# Redesigning a minibinder against Hap31p

The target is Hap31p from Debaryomycetaceae.

Target sequence: MNQQNARDIELREQDRWLPIANVARIMKNTLPPTAKVSKDAKECMQECVSEFISFITSEASDKCLKEKRKTINGEDILYSMYDLGFENYAEVLKIYLAKYREARK

Starting binder sequence: MSSSSKILLKFIEFVIGISVPILLQLILREEDGGEDEELIDEVVDEAIEPPKEKAEEFMEELAQ

Backbone model:
């Protein structure tokens, strides 16, 4: 019963804050060591990132509903990014997602 | 004046660039709970190539 490739992933609004620790880590690794980042600026960035992610996943959810599915998957997110004009970023994501899925089996 | 537009553009690029690896992490968690810093770092390298110095200028403006 463990088909995996399942559409069990639901859109969860409370998860928009889930990657906050990764935002801080990415900013730390991306910015020069001399860059000053206040806590307020970090939180502002985290909120903006969360809103963008919610924007992308909301579009994916709309498509999922039109196809009579209750759960979104990685392809739904990728199509949302293409549809919204973020194709360069979606290509990067698509490559790594495909590698991950192949490595699983 | 055009300095403000450059800062906004840098901010938007930085937000989107950070969001891509986080979207990957979200997808992997939903599929099988995988949290993989190695994959995230690879995506970051490709998504956030040279905006580091641009982001420094933006973060300095936000630090007020």
């Amino acid at each position: 019963m463990n088909q995996q490739n399942a559409r069990d992933i639901e859109l969860r609004e409370q998860d928009r804050w889930l990657p906050i620790a990764n935002v801080a880590r990415i900013m730390k690794n991306t910015l020069p060591p001399t860059a000053k980042v206040s806590k307020d600026a970090k939180e502002c960035m985290q909120e903006c990132v969360s809103e963008f992610i919610s924007f992308i996943t909301s579009e994916a959810s709309d498509k999922c509903l039109k196809e009579k599915r209750k759960t979104i998957n990685g392809e739904d997110i990728l199509y949302s990014m293409y549809d919204l004009g973020f194709e360069n970023y979606a290509e990067v994501l698509k490559i790594y997602l495909a590698k991950y899925r192949e490595a699983r089996k | 004046m055009s300095s403000s537009s450059k800062i906004l553009l840098k901010f938007i690029e930085f937000v989107i660039g950070i969001s891509v690896p986080i979207l990957l992490q979200l997808i992997l968690r939903e599929e099988d709970g995988g949290e993989d810093e190695e994959l995230i770092d690879e995506v970051v390298d490709e998504a956030i190539e040279p905006p580091k110095e641009k982001a420094e200028e933006f973060m300095e403006e936000l630090a007020q």

All structures and binding effects described here come from computation rather than measurement.

## Trial 1: E30D

E30D shortens an acidic side chain in binder helix 1, whose contacts are unknown because the starting design cannot be placed reliably. The mutation is predicted to be harmless but no help. The pose remains uncertain, and the starting design stays as the template.

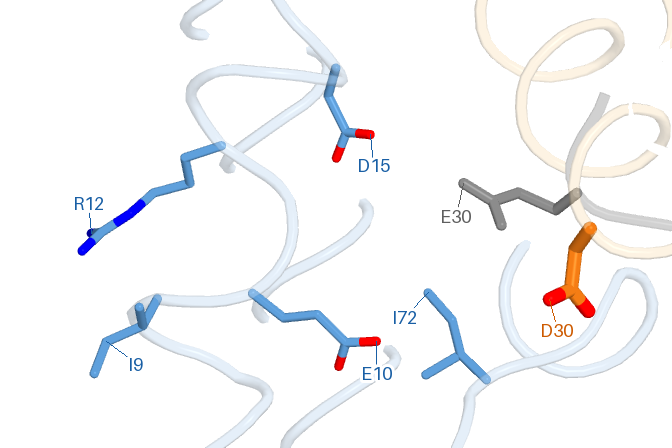
E30D with target I9, E10, R12, D15 and I72, showing the old side chain in gray, the new in orange and target residues in blue. In every panel, a dashed line is a polar contact in that particular model; the description keeps to bonds found in a majority of the models.

## Trial 2: L23Q+E37D+A63Y

This trial changes L23 in helix 1 and E37 and A63 in helix 2, still without trustworthy contacts. The combination ranks worse and is dropped. With neither design docked convincingly, there is no structural explanation or single culprit.

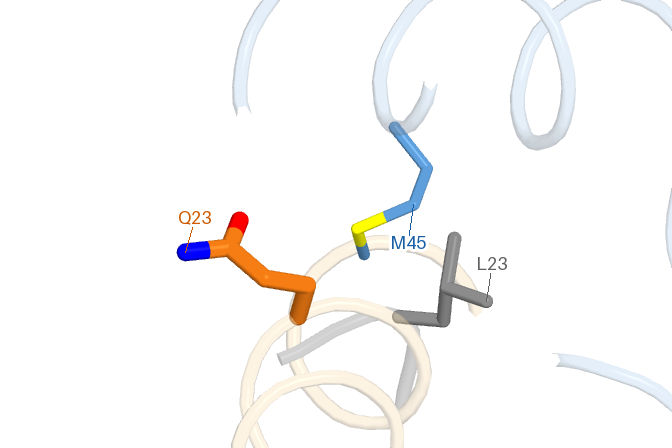
L23Q with target M45, the old binder superimposed on the new pose.

## Trial 3: F14Y

F14Y adds a hydroxyl to a helix 1 ring whose partners are unresolved. Predicted affinity increases, and this becomes the template. In the now defined pose, Y14 rests against target M27 and M45 and hydrogen-bonds to target T30. Tyrosine probably suits this spot by combining nonpolar packing with a polar anchor.

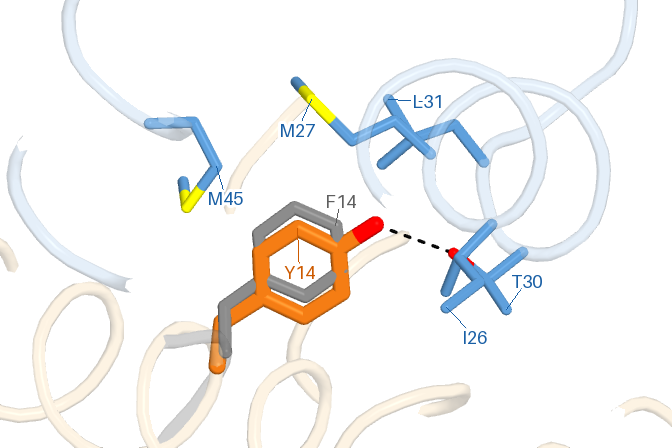
F14Y among target I26, M27, T30, L31 and M45.

## Trial 4: L28I

L28, in helix 1, lies against target Y100. Swapping it for isoleucine is predicted to stabilize the complex greatly, and the mutation is kept. I28 has the same partner, while binder Y14 and I18 gain packing on target T30 and binder L23 reaches target I77, at the expense of some other contacts. The altered branching may reseat the helix.

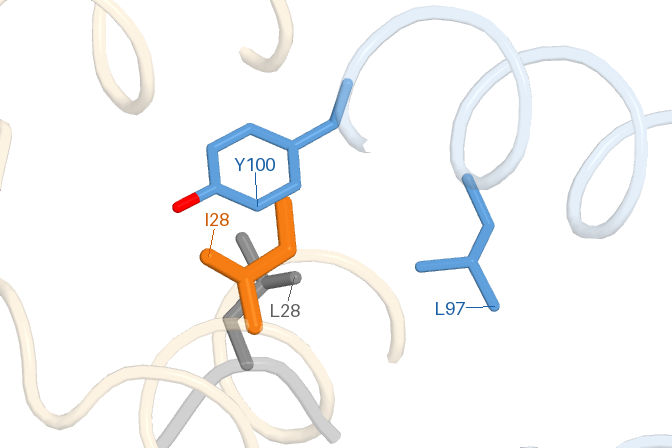
L28I beside target L97 and Y100.

## Trial 5: E30Q

E30Q neutralizes a glutamate that forms a salt bridge with target R16 and leans on target W17. The design ranks worse, so E30 stays. Q30 only grazes target I72, and the missing negative charge may be responsible.

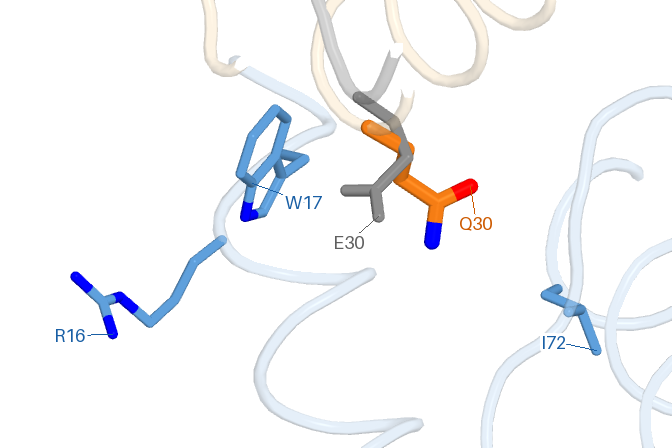
E30Q with target R16, W17 and I72.

## Trial 6: L23I+L24M+A47Y

In helix 1, L23 touches target I77, and L24 touches target L93, Y96 and L97; in helix 2, A47 also meets Y96. Changing all three is predicted to be very harmful, and the template stands. I23 switches to target I53 and L93, M24 keeps its partners, and Y47 adds target V92 and a backbone hydrogen bond to Y96. Binder E30 loses its salt bridge. The new shapes may disturb the fit, but their effects cannot be separated.

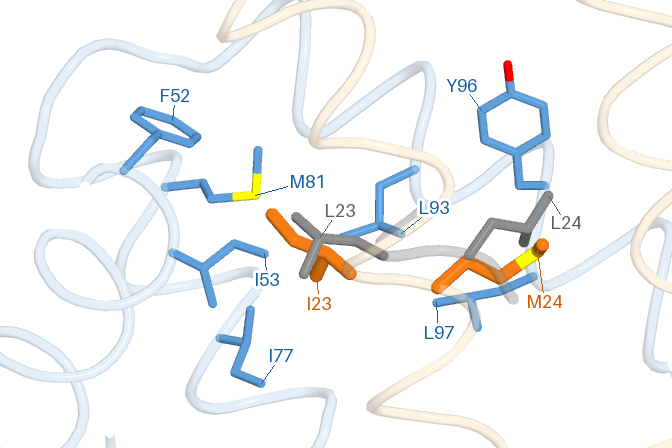
L23I+L24M with target I53, I77, L93, Y96 and L97.

## Trial 7: P21V

P21V replaces a proline within helix 1 that contacts target I26. The variant ranks better and is carried forward. V21 still meets I26, while binder V15 and I18 regain target M45. Valine restores a backbone amide hydrogen, so the gain may reflect a more regular helix.

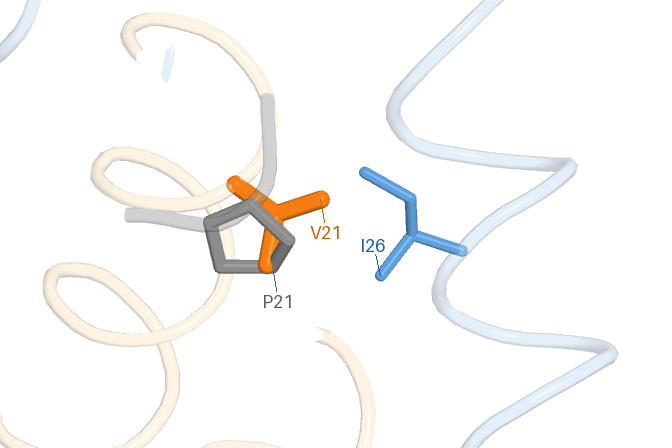
P21V against target I26.

## Trial 8: I48E

I48E puts a charge in helix 2 where isoleucine packs against target I26 and N29. Predicted affinity decreases sharply, and the mutation is discarded. E48 leaves both partners and merely brushes target Y96, while binder D32 loses its hold on target Y100. A carboxylate is probably a poor match for the nonpolar surface of I26.

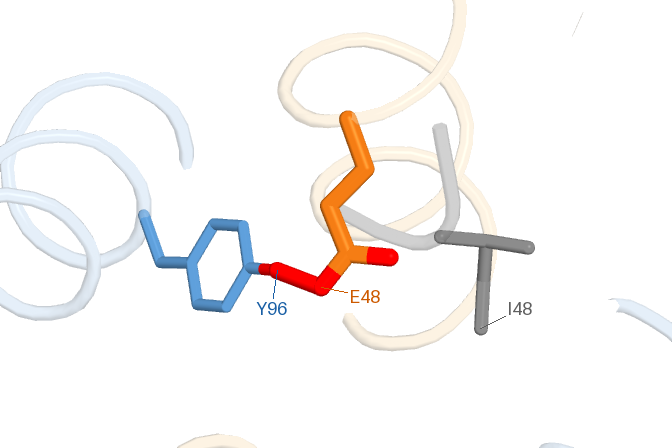
I48E with target Y96, the old binder overlaid on the new pose.

## Trial 9: E30Q

E30Q returns on a template where E30 has no persistent target contact. This time it ranks far worse and is again rejected. Q30 hydrogen-bonds to the backbone of target I72, but the pose shifts and binder L39 leaves target A103 and R104. With no salt bridge to lose, the charge may act indirectly; the contacts at this position do not explain the penalty.

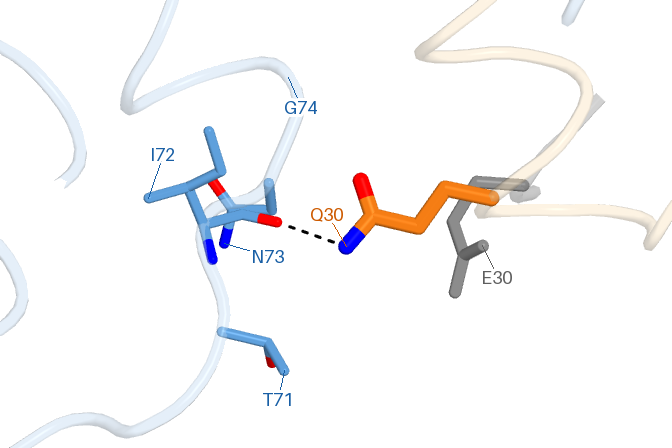
E30Q near target T71, I72, N73 and G74.

## Trial 10: I40W

I40, in helix 2, makes only glancing contact with target Y100. Tryptophan here is predicted to destabilize the complex severely, so I40 remains. W40 finds no lasting partner, and the binder shifts, separating its I27 from target L93 and its L39 from target A103 and R104. The large ring may be hard to accommodate in the previous pose.

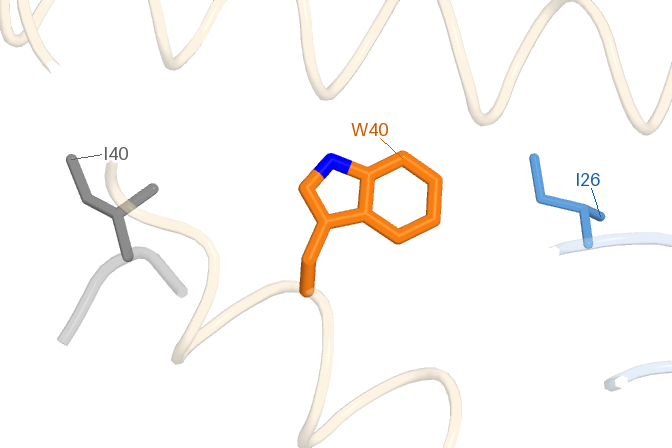
I40W with target I26, the old binder laid over the new pose.

## Trial 11: A55Y

A55Y enlarges a small helix 2 residue that sits against target T30. The result ranks far worse and is not kept. Y55 has no stable target contact, and binder P51 also loses T30, while binder E46 and P50 lose target Y96. Tyrosine likely needs more room than this close approach allows.

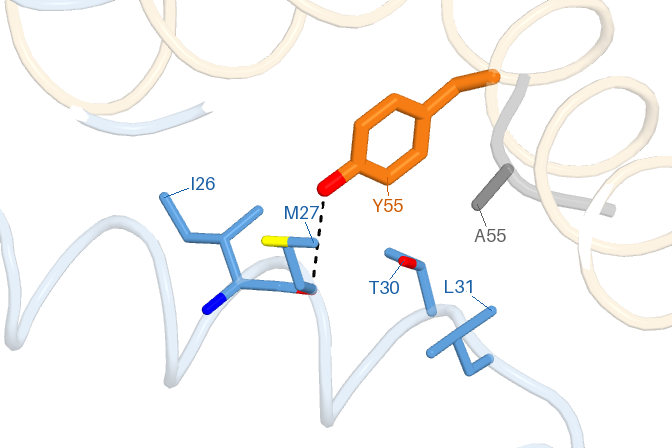
A55Y with target I26, M27, T30 and L31.

## Trial 12: E31F

E31, late in helix 1, forms a salt bridge with target R101. With phenylalanine in its place, predicted affinity decreases steeply, leaving the template unchanged. F31 hardly reaches R101 and the pose moves, suggesting that a hydrophobic ring cannot replace the charge pair.

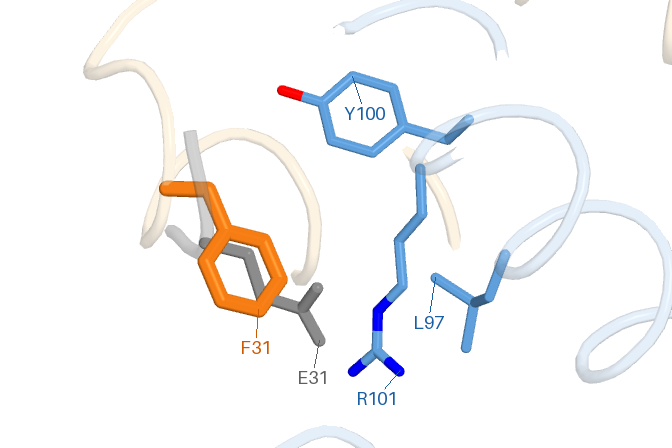
E31F beside target L97, Y100 and R101.

## Trial 13: E31D

E31D keeps the charge that pairs with target R101 but shortens the side chain. It too is predicted to be very harmful and is set aside. The salt bridge survives, yet binder I48 and A55 lose target I26 and T30, respectively. Glutamate's length may be what lets the bridge form without disturbing packing elsewhere.

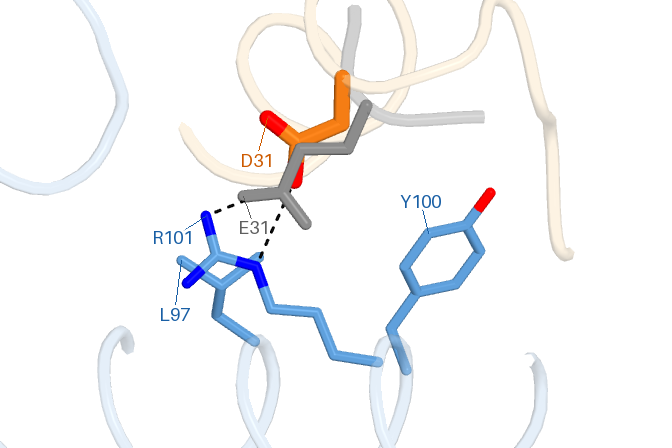
E31D with target L97, Y100 and R101.

## Trial 14: V43L

V43L lengthens a helix 2 side chain resting on target Y100. The design ranks much worse, and valine stays. L43 adds target K99, but binder V15 and I18 lose target M45, and binder L24 loses target L97. Extra bulk here may lever helix 1 out of its seat.

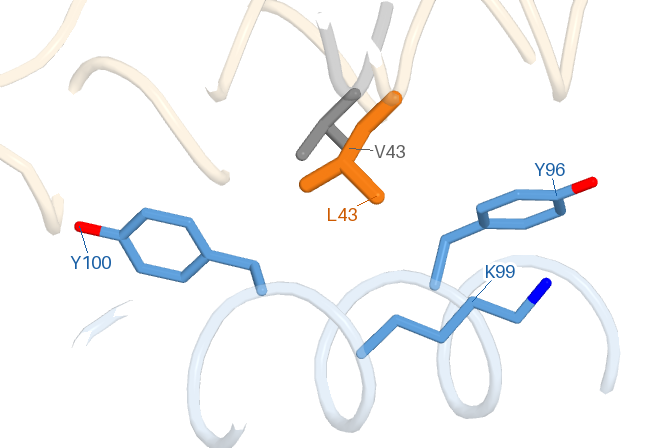
V43L among target Y96, K99 and Y100.

## Trial 15: D41L

D41L removes a helix 2 aspartate paired with target R16. A large destabilization is predicted, so the template holds. L41 packs against target R25 and N29, which apparently cannot make up for the lost salt bridge and the reduced packing of binder Y14 and D32.

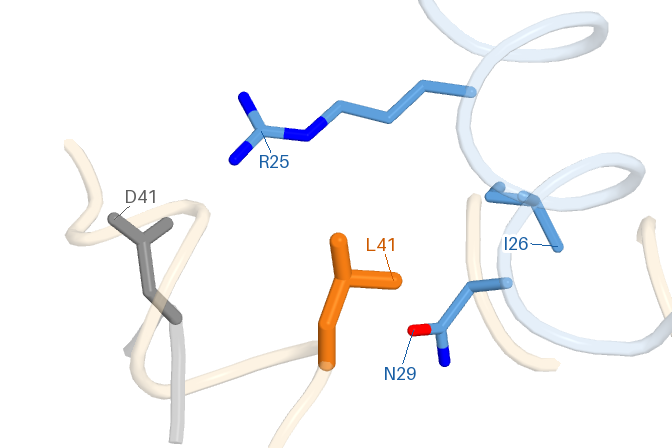
D41L with target R25, I26 and N29, the old binder superimposed on the new pose.

## Trial 16: Q25H+L26E+P50F

In helix 1, Q25 hydrogen-bonds to target N22 and L26 skims target W17; in helix 2, P50 contacts target Y96. Together the mutations are predicted to be helpful, and all enter the template. H25 lightly touches target N22 and R25, E26 has no regular partner, and F50 packs against target Y89 and V92. Aromatic packing and proline removal are plausible contributors, though no mutation is tested alone.

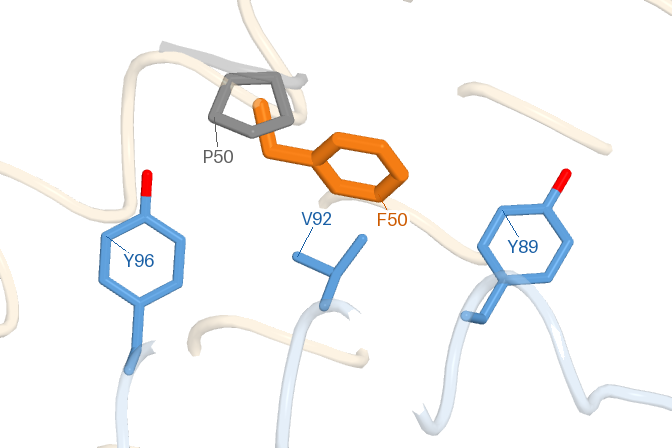
P50F with target Y89, V92 and Y96.

## Trial 17: I48L

Binder I48 now only grazes target N29 and T30. Changing it to leucine leaves predicted affinity about the same, and the template is retained. L48 contacts target I26 and binder E35 pairs with target R104, while binder I22 loses target N22. The position seems to tolerate a similar hydrophobic residue far better than a charge.

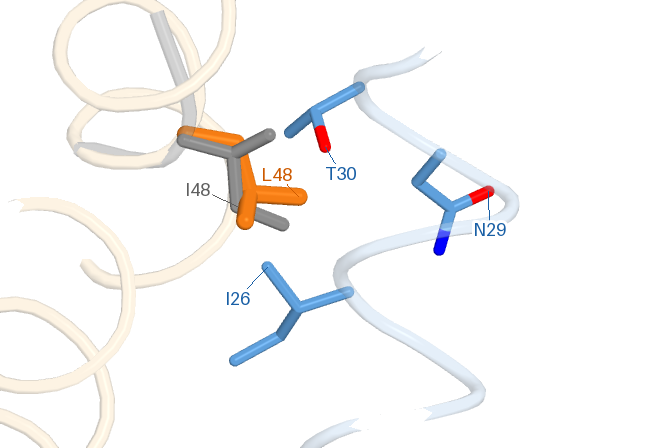
I48L beside target I26, N29 and T30.

## The final design and what Hap31p favors

The best design comes from trial 16 and carries F14Y+P21V+Q25H+L26E+L28I+P50F. It ranks far better than the start and has a confidently predicted interface.

Final sequence: MSSSSKILLKFIEYVIGISVVILLHEIIREEDGGEDEELIDEVVDEAIEFPKEKAEEFMEELAQ

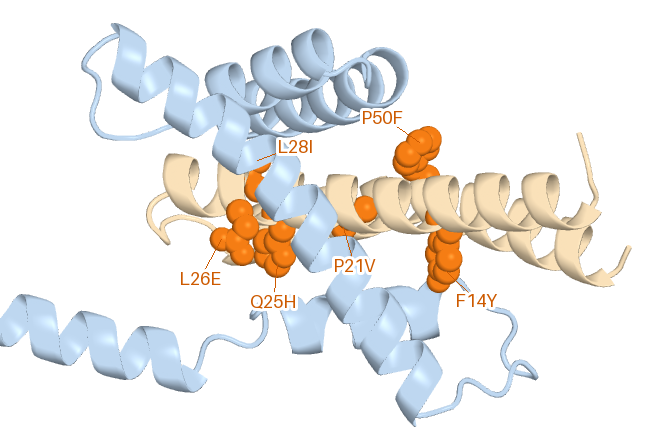
The final complex, with Hap31p pale blue, the binder pale orange and side chains that differ from the start as orange spheres.

The predictions favor a long hydrophobic face on binder helix 1. Its F11, V15 and I18 cover the target's M45 region, while its L23, L24 and I27 cover target I53, I77, L93 and L97. Single mutations support tyrosine at binder position 14, bonding to target T30, valine over proline at 21, and especially isoleucine over leucine at 28, against target Y100.

On helix 2, binder L39, V43, A47 and F50 follow the target helix from Y89 to R104, and binder P51 and A55 meet target T30. Modest side chains are preferred at binder positions 40, 43 and 55, and an aliphatic one at 48. Around this core, the predictions favor glutamate at 31 for target R101, and acidic residues at 30 and 41, although neither of those two is a steady contact in the final complex.

The changes to avoid are neutralizing those acids, shortening E31, placing glutamate at 48 and adding bulk at 40, 43 or 55, even when the new side chain gains a contact of its own.